Interviewer: One aspartate, in a loop of the bacterial large ribosomal subunit protein uL22, is met by arginine, threonine and phenylalanine side chains from our starting antibody Fv.

The target is: MEARAITRFVRLSPRKARLVADQVRGKRVEDALNILKFVPKRSASILAKTLRSAVANAEATQSVDVDRLYVKRITVDEGGMWKRFMPRAMGRATRVRKRLSHITVVVDEKE

The starting design is: VH: EVQLVESGGGLVQPGGSLRLSCAASGYDSHFFTIHWVRQAPGKGLEWVARVFFLKGSSSYNQKFKGRFTLSVDNSKNTAYLQMNSLRAEDTAVYYCARLAFEWWGQGTLVTVSS VL: DIQMTQSPSSLSASVGDRVTITCRSSQSNDDDNGRNTVHWYQQKPGKAPKLLIYTVSDPLSGVPSRFSGSGSGTDFTLTISSLQPEDFATYFCSQIVKGKYTFGQGTKVEIK

Computed backbone of the complex, before any changes:
């Protein structure tokens, strides 16, 4: 039985978030959480939170042994671009772009 | 290698209390879950309770409602089962385990008799 | 609430025999989202149980290939294809529903 969680519109570059996701894809959830704990990046914290939500969703459906859960799928989709203007010298403003991500984590008991 | 060791069993009179301990060694992470399972002499396995450390929650077999309480000490990698209002039918070997793995203790005997 | 009924309660068999043990869940068919969380355990006298098969059919690392699990819905089966002397033991199934575990009553496999 699969369970999933999604965190939408996260202020993270999809490319940077995918690098962290690759470290935990396919791993047992307990091991994945330990790996993410020691990655000193905001993306690791957000991925860990999303993973914990997926595990909690699995536990809430009540027919899943949480000890045998693994990260079946983890995807990071582009969520658009957040644009701002920053003041600069000589009365100019520079456009600053912030990428957004949608993070999906799927856990399951099957390998 | 991970080892789980139960302790705290013994002889107790009906109505009495005991606290069982389950200490883990050879494992550097905090427990994800720990279960207690009991087996009366010559009988099958009976699930008692589970603690799920990620949510800080416990789940109990309804049969033991109000009499048994789980707690944990993460600094010692130890889970506790507090058993109150003990009855003769609570006489059993009590195991701690991670049920989805090979990690079972050898068990601790609790005898409730007058 | 949920009962797991094993059959048979005991059996006698010879080395080399095929042995089949079944578990039936009392859980309703209609609301069975996690019914595939059935585990099988082996217990020898004086010892703690040990996990053989998890999630219906997946053997734990190091479990001999003669052990296999199958089933769906409410009916689950452990098969030992060619019984060996070390396989004489008591076997239990378990199921998880709503975060709670239930064990079957056990099946004792004996010589003769």
């Amino acid at each position: 039985m699969e369970a999933r969680a999604i965190t939408r519109f996260v202020r993270l570059s999809p490319r940077k978030a995918r690098l962290v996701a690759d470290q935990v894809r396919g791993k047992r959830v307990e091991d994945a959480l330990n790996i993410l704990k020691f990655v000193p990046k905001r993306s690791a914290s957000i991925l860990a939170k999303t993973l914990r939500s997926a595990v909690a969703n699995a536990e809430a459906t009540q027919s899943v042994d949480v000890d045998r859960l693994y990260v079946k799928r983890i995807t990071v989709d582009e969520g658009g671009m957040w644009k701002r203007f920053m003041p600069r010298a000589m009365g100019r403003a520079t456009r600053v772009r912030k990428r957004l991500s949608h993070i999906t984590v799927v856990v399951d008991e099957k390998e | 290698e991970v080892q789980l060791v139960e302790s705290g069993g013994g002889l107790v009179q009906p109505g009495g209390s005991l606290r069982l301990s389950c200490a883990a060694s050879g494992y550097d992470s905090h427990f994800f879950t720990i279960h207690w399972v009991r087996q009366a002499p010559g009988k099958g396995l009976e699930w008692v309770a589970r603690v799920f450390f990620l949510k800080g929650s416990s789940s109990y077999n309804q049969k033991f409602k109000g009499r048994f309480t789980l707690s944990v000490d993460n600094s010692k990698n130890t889970a506790y089962l507090q058993m109150n209002s003990l009855r003769a039918e609570d006489t059993a070997v009590y195991y701690c385990a991670r049920l989805a793995f090979e990690w079972w203790g050898q068990g601790t005997l609790v005898t409730v008799s007058s | 609430d949920i009962q797991m009924t094993q059959s048979p309660s005991s059996l006698s068999a010879s080395v080399g025999d095929r042995v089949t043990i079944t578990c039936r869940s009392s859980q309703s068919n209609d609301d069975d989202n996690g019914r595939n969380t059935v585990h099988w355990y082996q217990q020898k006298p004086g010892k703690a149980p040990k996990l053989l098969i998890y999630t219906v059919s997946d053997p734990l690392s190091g479990v001999p290939s003669r052990f296999s699990g199958s089933g769906s819905g409410t009916d689950f089966t452990l098969t030992i294809s060619s019984l060996q002397p070390e396989d004489f033991a008591t076997y239990f199934c378990s199921q998880i529903v709503k975060g709670k575990y239930t064990f079957g009553q056990g099946t004792k496999v004996e010589i003769k």

Designer: That is the target's Asp67. Binder residues carry HC or LC, for heavy or light chain, and unprefixed residues are the target's. Numbering runs sequentially along each chain. All structures and outcomes here are computed, with none tested by experiment.

Interviewer: The first round makes HC His30 to Asn and HC Phe32 to Pro. The histidine grazes Glu30, and the phenylalanine rests against Val29, Glu30 and Asp67. If built, would this variant outbind the starting design?

Designer: Probably not; it is predicted to fall short, with no reliable pose. Proline may cost both the ring's packing and the loop's shape. The start remains our working design.

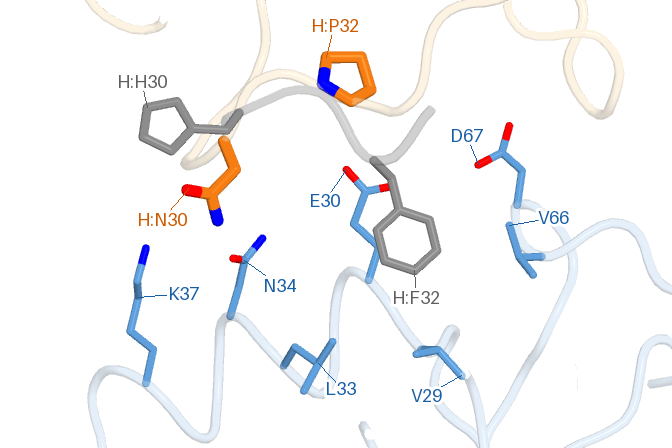
HC His30 to Asn and HC Phe32 to Pro, old side chains gray and new ones orange, with target residues including Val29, Glu30 and Asp67 in blue. Only one of the repeated predictions is pictured each time, with dashes for its possible hydrogen bonds; the text follows the consensus of the predictions, so the two can differ.

Interviewer: Next are HC Thr33 to Glu and HC Phe101 to Met. The threonine hydrogen-bonds to Asp67, while the ring lies against Arg28 and Asp67. Is binding diminished?

Designer: Yes, in the prediction. The new contacts are uncertain, but a glutamate beside Asp67 would plausibly be repelled.

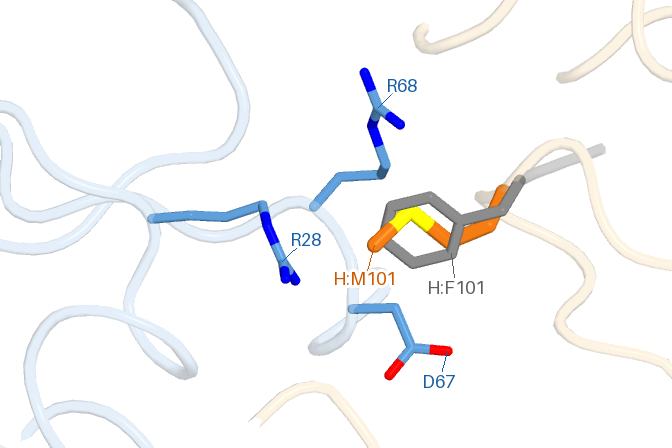
HC Phe101 to Met, with target Arg28, Asp67 and Arg68.

Interviewer: Take HC Thr33 to Asp with HC Arg98 to Tyr. Both original residues engage Asp67, and the arginine also forms a salt bridge with Glu30. Is this variant a worse binder?

Designer: Yes, it is modelled as worse, without a settled pose. Removing a positive charge and adding a negative one probably suits this acidic patch poorly.

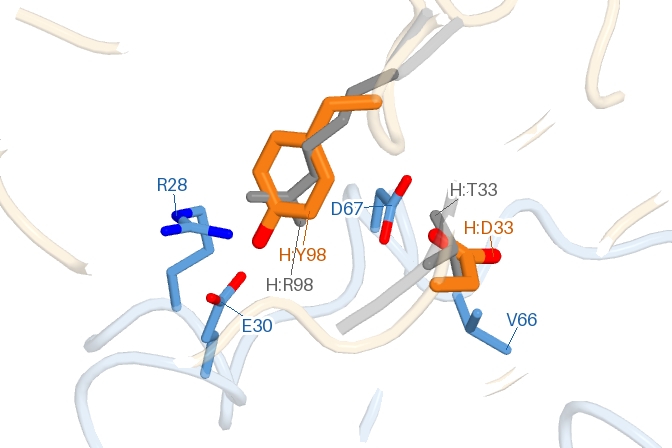
HC Thr33 to Asp and HC Arg98 to Tyr, with target Glu30 and Asp67.

Interviewer: What about HC Leu54 to Met and LC Tyr101 to Met? The leucine leans on Arg52 and Val55 in a helix, and the tyrosine hydrogen-bonds to Asp65. Would that beat the working design?

Designer: Probably not; weaker binding is expected, and its placement is unclear. Methionine lacks the tyrosine's hydroxyl and may fit the helix less snugly than leucine.

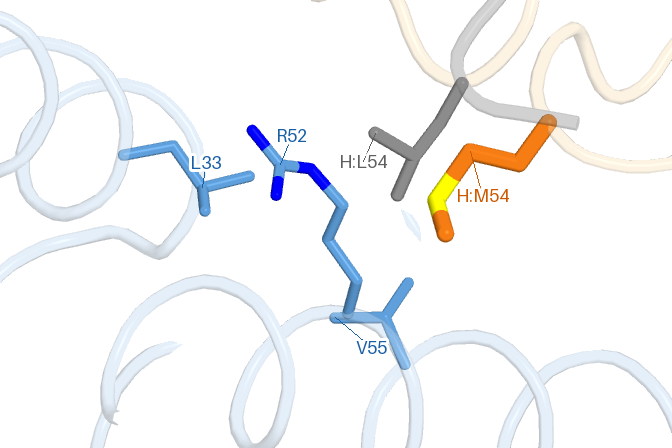
HC Leu54 to Met, with target Leu33, Arg52 and Val55.

Interviewer: Now come HC Phe52 to Ala and LC Thr37 to Tyr. The ring covers Glu59 and Val66, and the threonine hydrogen-bonds to the Ser63 backbone. Does binding suffer?

Designer: It is predicted to, and no dependable pose emerges. Alanine could leave a gap over Val66, though the pairing obscures each replacement's effect.

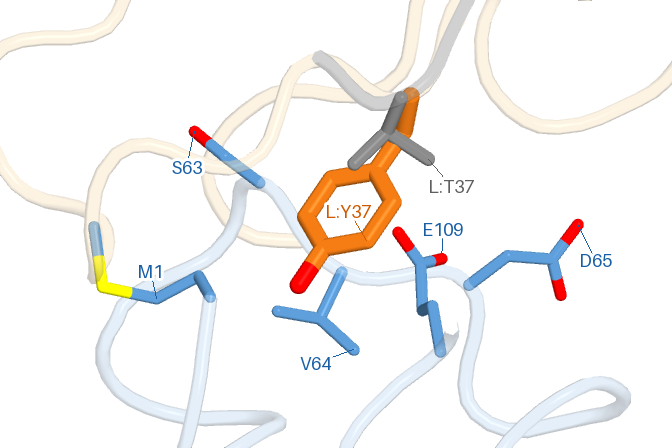
LC Thr37 to Tyr, with target Ser63, Val64, Asp65 and Glu109.

Interviewer: HC Arg98 to Ser comes with LC Tyr54 to Phe. The arginine bridges Glu30 and Asp67, while the framework tyrosine lies against Arg68 and hydrogen-bonds to it. Is this worse?

Designer: Yes, computed binding is worse. The geometry is unresolved, but serine cannot form salt bridges and phenylalanine has no hydroxyl, so either loss might matter.

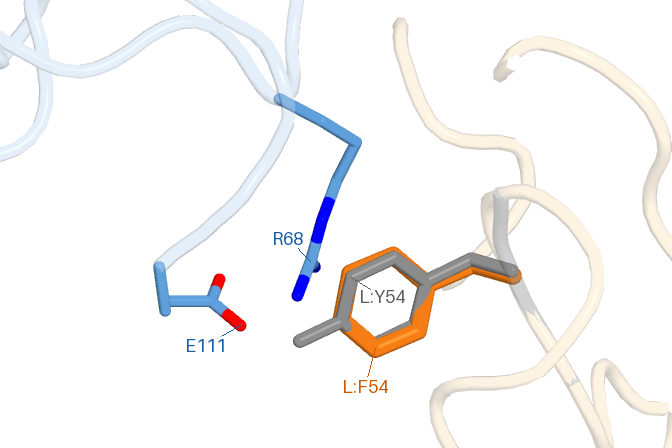
LC Tyr54 to Phe, with target Arg68 and Glu111.

Interviewer: Suppose HC Arg98 to Tyr is paired with LC Tyr101 to Phe, changing the partner of Glu30 and Asp67 and that of Asp65. Would it bind better?

Designer: Probably not; it falls short in the model, with no trustworthy pose. Aromatic bulk seems a poor substitute for polar bonds to these carboxylates.

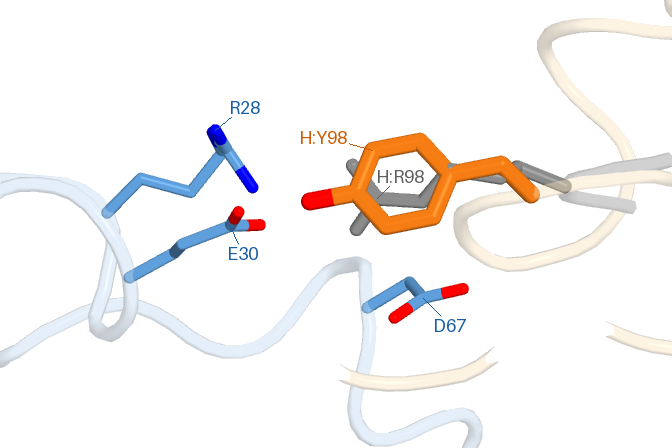
HC Arg98 to Tyr, with target Arg28, Glu30 and Asp67.

Interviewer: Consider HC Leu54 to Ile and LC Lys98 to Asn. The leucine touches Arg52 and Val55, and the lysine bonds backbone to backbone with Gln62. Is binding reduced?

Designer: Yes, by the prediction, which leaves the pose uncertain. The contacts don't readily explain it, since isoleucine stays hydrophobic and asparagine can offer the same backbone bond.

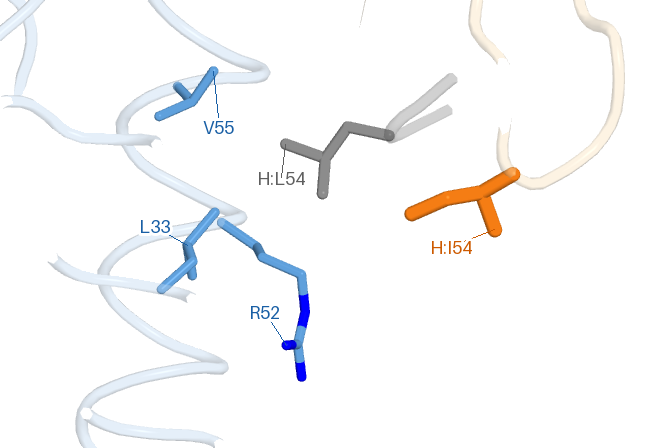
HC Leu54 to Ile, with target Leu33, Arg52 and Val55.

Interviewer: Then there are HC Arg98 to Phe and LC Thr37 to Val. The arginine pairs with Glu30 and Asp67, the threonine with the Ser63 backbone. Is this variant worse?

Designer: Yes, it is expected to be, and it cannot be placed reliably. Both new side chains are nonpolar, which may leave those partners unsatisfied.

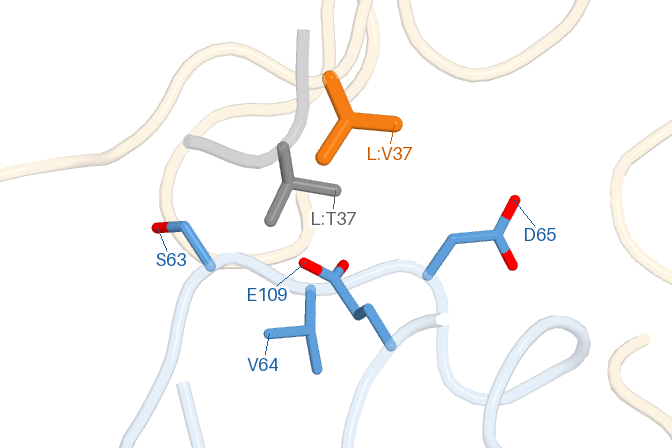
LC Thr37 to Val, with target Ser63, Val64 and Asp65.

Interviewer: How about HC Arg50 to Tyr with LC Gly99 to Glu? The arginine forms a salt bridge with Glu59, and the glycine shares a backbone hydrogen bond with Gln62. Would this outdo the working design?

Designer: Probably not; predicted binding drops, with no clear pose. Glu59 would lose a positive partner and perhaps gain a repelling neighbor.

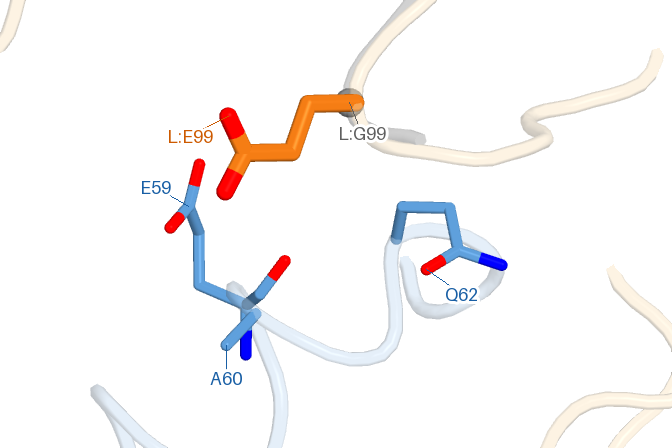
LC Gly99 to Glu, with target Glu59, Ala60 and Gln62.

Interviewer: This round has HC Phe32 to Ala and LC Gly99 to Ser, changing the ring on Val29, Glu30 and Asp67 and the glycine bonded to Gln62. Is binding diminished?

Designer: Yes, as modelled, though the arrangement is uncertain. Alanine may be too small to pack there, or serine may strain a turn that suits glycine.

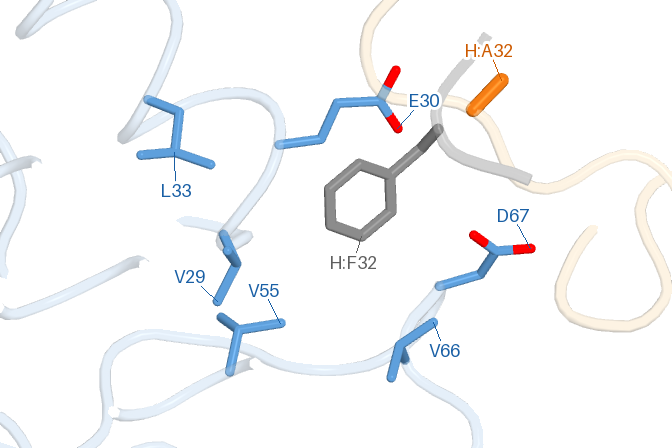
HC Phe32 to Ala, with target Val29, Glu30 and Asp67.

Interviewer: Next come LC Ile96 to Gly and LC Tyr101 to Phe. The isoleucine sits against Ser63 and Asp65, and the tyrosine hydrogen-bonds to Asp65. Is that worse?

Designer: Yes, it is predicted to be worse, with no firm pose. Losing both packing and a hydroxyl probably leaves Asp65 poorly held.

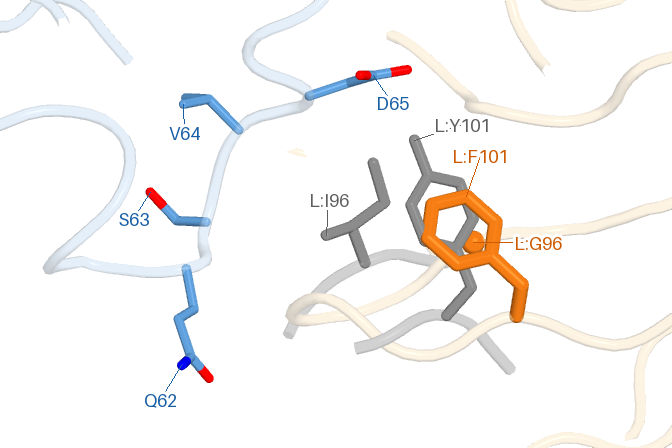
LC Ile96 to Gly and LC Tyr101 to Phe, with target Ser63 and Asp65.

Interviewer: Take HC Ser29 to Tyr and HC Phe32 to Arg. The serine just brushes Asn34, and the ring meets Val29, Glu30 and Asp67. If built, would this bind more tightly?

Designer: Probably not; it is computed to fall short, and its contacts are unresolved. Despite nearby acids, arginine may sit badly beside Val29, or the tyrosine may crowd the helix.

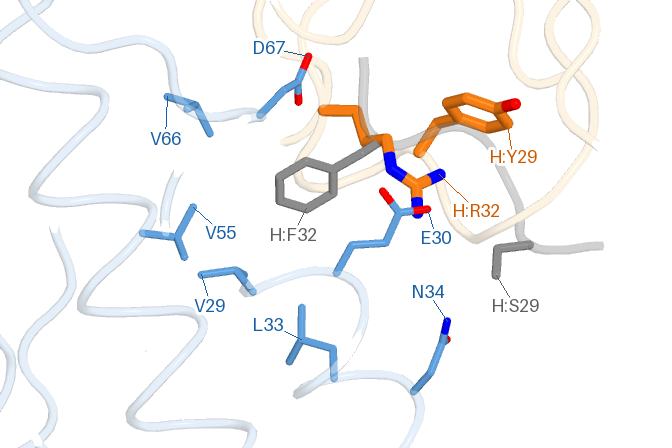
HC Ser29 to Tyr and HC Phe32 to Arg, with target Val29, Glu30 and Asn34.

Interviewer: Now we have HC Ala100 to Ser and LC Asn33 to Ser. The alanine touches Arg68 and bonds to it through its backbone, while the asparagine has no lasting target contact. Is binding diminished?

Designer: No, it is predicted to be enhanced, and both replacements enter the working design. HC Ser100 keeps the Arg68 contacts and adds a hydrogen bond to Asp65, while LC Ser33 stays unengaged. Elsewhere, HC Phe31 settles against Val29, Glu30 and Val55, as HC Phe32 and HC Thr33 lose some packing. The new hydrogen bond is a plausible cause, though neither replacement is seen alone.

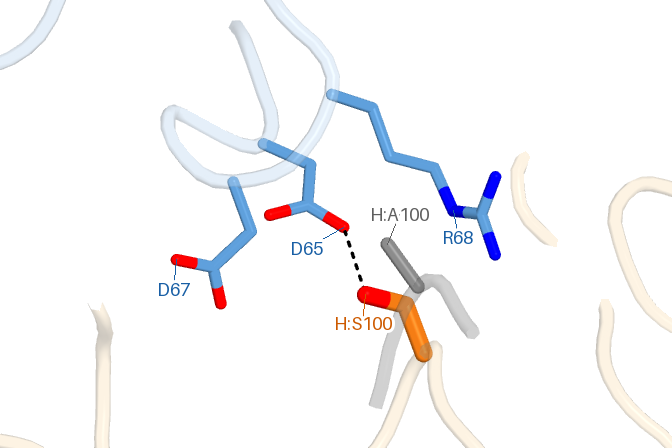
HC Ala100 to Ser, with target Asp65, Asp67 and Arg68.

Interviewer: Consider HC Phe32 to Leu and LC Thr37 to Tyr. In the working design, the ring only skims Asp67 and the threonine scarcely reaches Glu109. Is this variant worse?

Designer: No, it is modelled as far better, and both are carried forward. The pose shifts. HC Leu32 nestles against Val29, Glu30, Val55 and Val66, with a backbone hydrogen bond to Glu30. LC Tyr37 spreads across Ser63, Val64, Asp65 and Glu109, hydrogen-bonding to Glu109 and the Ser63 backbone. HC Phe31 gives up packing, while HC Ser29, HC Thr33 and HC Phe52 gain some.

Leucine seems to fit the cluster of valines. The same tyrosine fares worse in the earlier pairing with HC Phe52 to Ala, so any benefit from it probably depends on its surroundings.

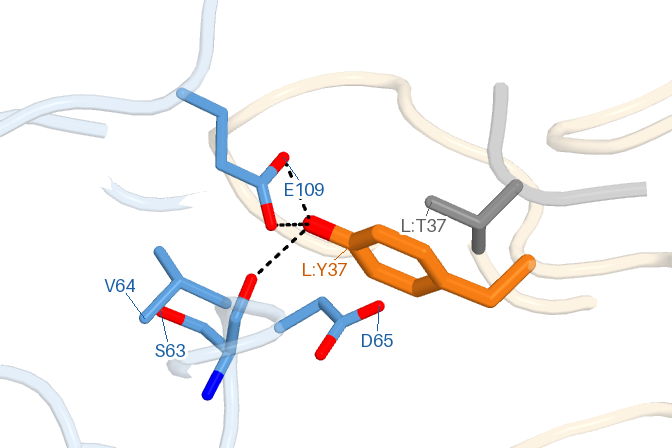
LC Thr37 to Tyr, with target Ser63, Val64, Asp65 and Glu109.

Interviewer: What of LC Asn29 to Val and LC Asp31 to Glu? The asparagine makes no consistent contact, and the aspartate grazes Ser63. Would this beat the working design?

Designer: Most likely, yes; predicted binding improves, and both are kept. Neither new residue holds a steady contact with the target, so the contacts don't explain the gain.

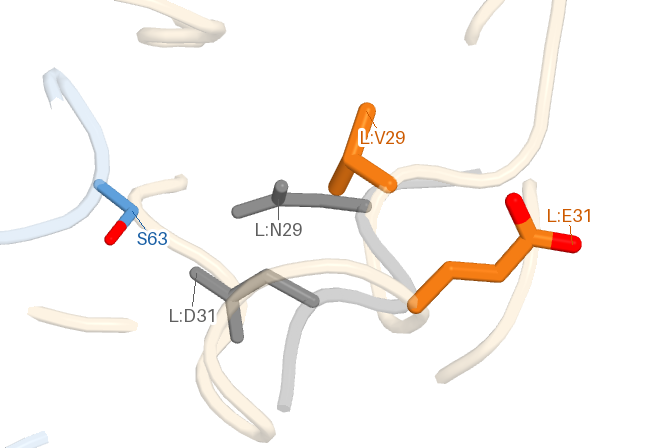
LC Asn29 to Val and LC Asp31 to Glu, with target Ser63.

Interviewer: Next are HC Leu32 to Lys and HC Phe52 to Glu. The leucine meets Glu30 and the valine cluster, and the ring covers Val55, Ala56, Glu59 and Val66. Is binding weakened?

Designer: Yes, greatly, in the prediction, and no credible pose appears. Both replacements would put charge against hydrophobic surface, and the glutamate may also repel Glu59. The working design stands.

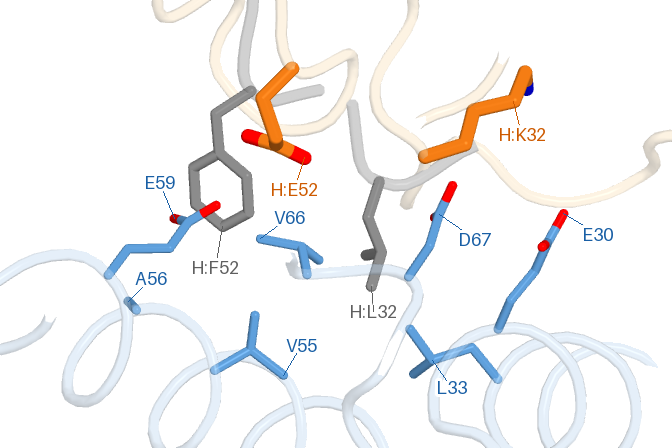
HC Leu32 to Lys and HC Phe52 to Glu, with target Val55, Glu59 and Val66.

Interviewer: Take HC Ser29 to Gly and HC Ser57 to Arg. The first serine rests on Glu30 and hydrogen-bonds to Asp31, while the second just reaches Glu59. Is this worse?

Designer: Yes, it is expected to bind worse, so neither is kept. HC Arg57 gains a salt bridge with Glu59, but HC Gly29 only brushes Asn34, and packing on Arg68 and Val64 is reduced elsewhere. The lost contacts and a looser loop may outweigh the new bridge.

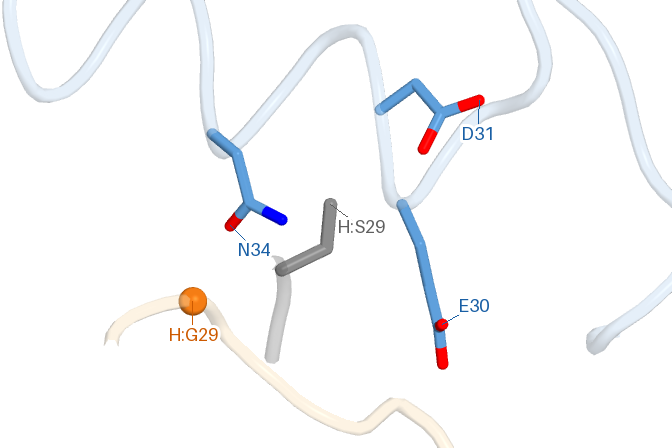
HC Ser29 to Gly, with target Glu30, Asp31 and Asn34.

Interviewer: Which design comes out best overall?

Designer: The one carrying HC Phe32 to Leu, HC Ala100 to Ser, LC Asn29 to Val, LC Asp31 to Glu, LC Asn33 to Ser and LC Thr37 to Tyr. It is predicted to bind far better than the start, with a confidently modelled interface.

Its sequence is: VH: EVQLVESGGGLVQPGGSLRLSCAASGYDSHFLTIHWVRQAPGKGLEWVARVFFLKGSSSYNQKFKGRFTLSVDNSKNTAYLQMNSLRAEDTAVYYCARLSFEWWGQGTLVTVSS VL: DIQMTQSPSSLSASVGDRVTITCRSSQSVDEDSGRNYVHWYQQKPGKAPKLLIYTVSDPLSGVPSRFSGSGSGTDFTLTISSLQPEDFATYFCSQIVKGKYTFGQGTKVEIK

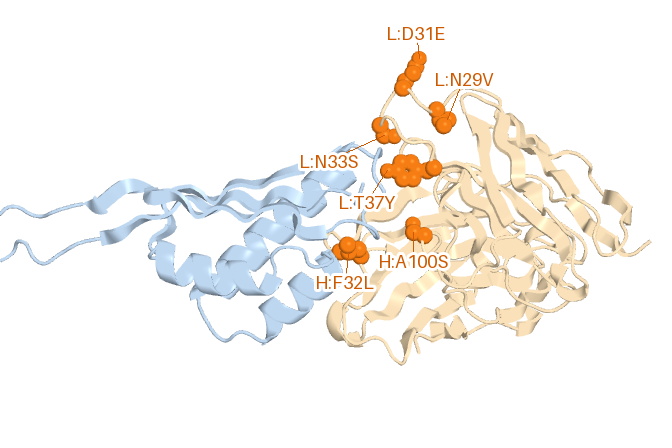
The whole final complex, with the target pale blue, the binder pale orange and side chains that differ from the start as orange spheres.

Interviewer: So what does this target want from a binder?

Designer: The predictions favor hydrophobic packing bordered by partners for the target's acids. HC Leu32, HC Phe52 and HC Leu54 together cover Val29, Val55 and Val66. A positive HC Arg98 bridges Glu30 and Asp67, and HC Arg50 pairs with Glu59. Small hydroxyl side chains suit HC Ser29, HC Thr33 and HC Ser100, which face Asp31, Asp67 and Asp65 respectively. LC Tyr37 supplies a broad ring and joins LC Arg35 at Glu109, while LC Tyr54 and HC Phe101 lie against Arg68. The backbones of LC Lys98 and LC Gly99 hold Gln62.

The predictions disfavor charged or very small side chains over the valines, acids beside Asp67, and giving up HC Arg98. An extra salt bridge need not repay contacts lost elsewhere. Because every replacement comes paired with another, these preferences remain inferences at any single position.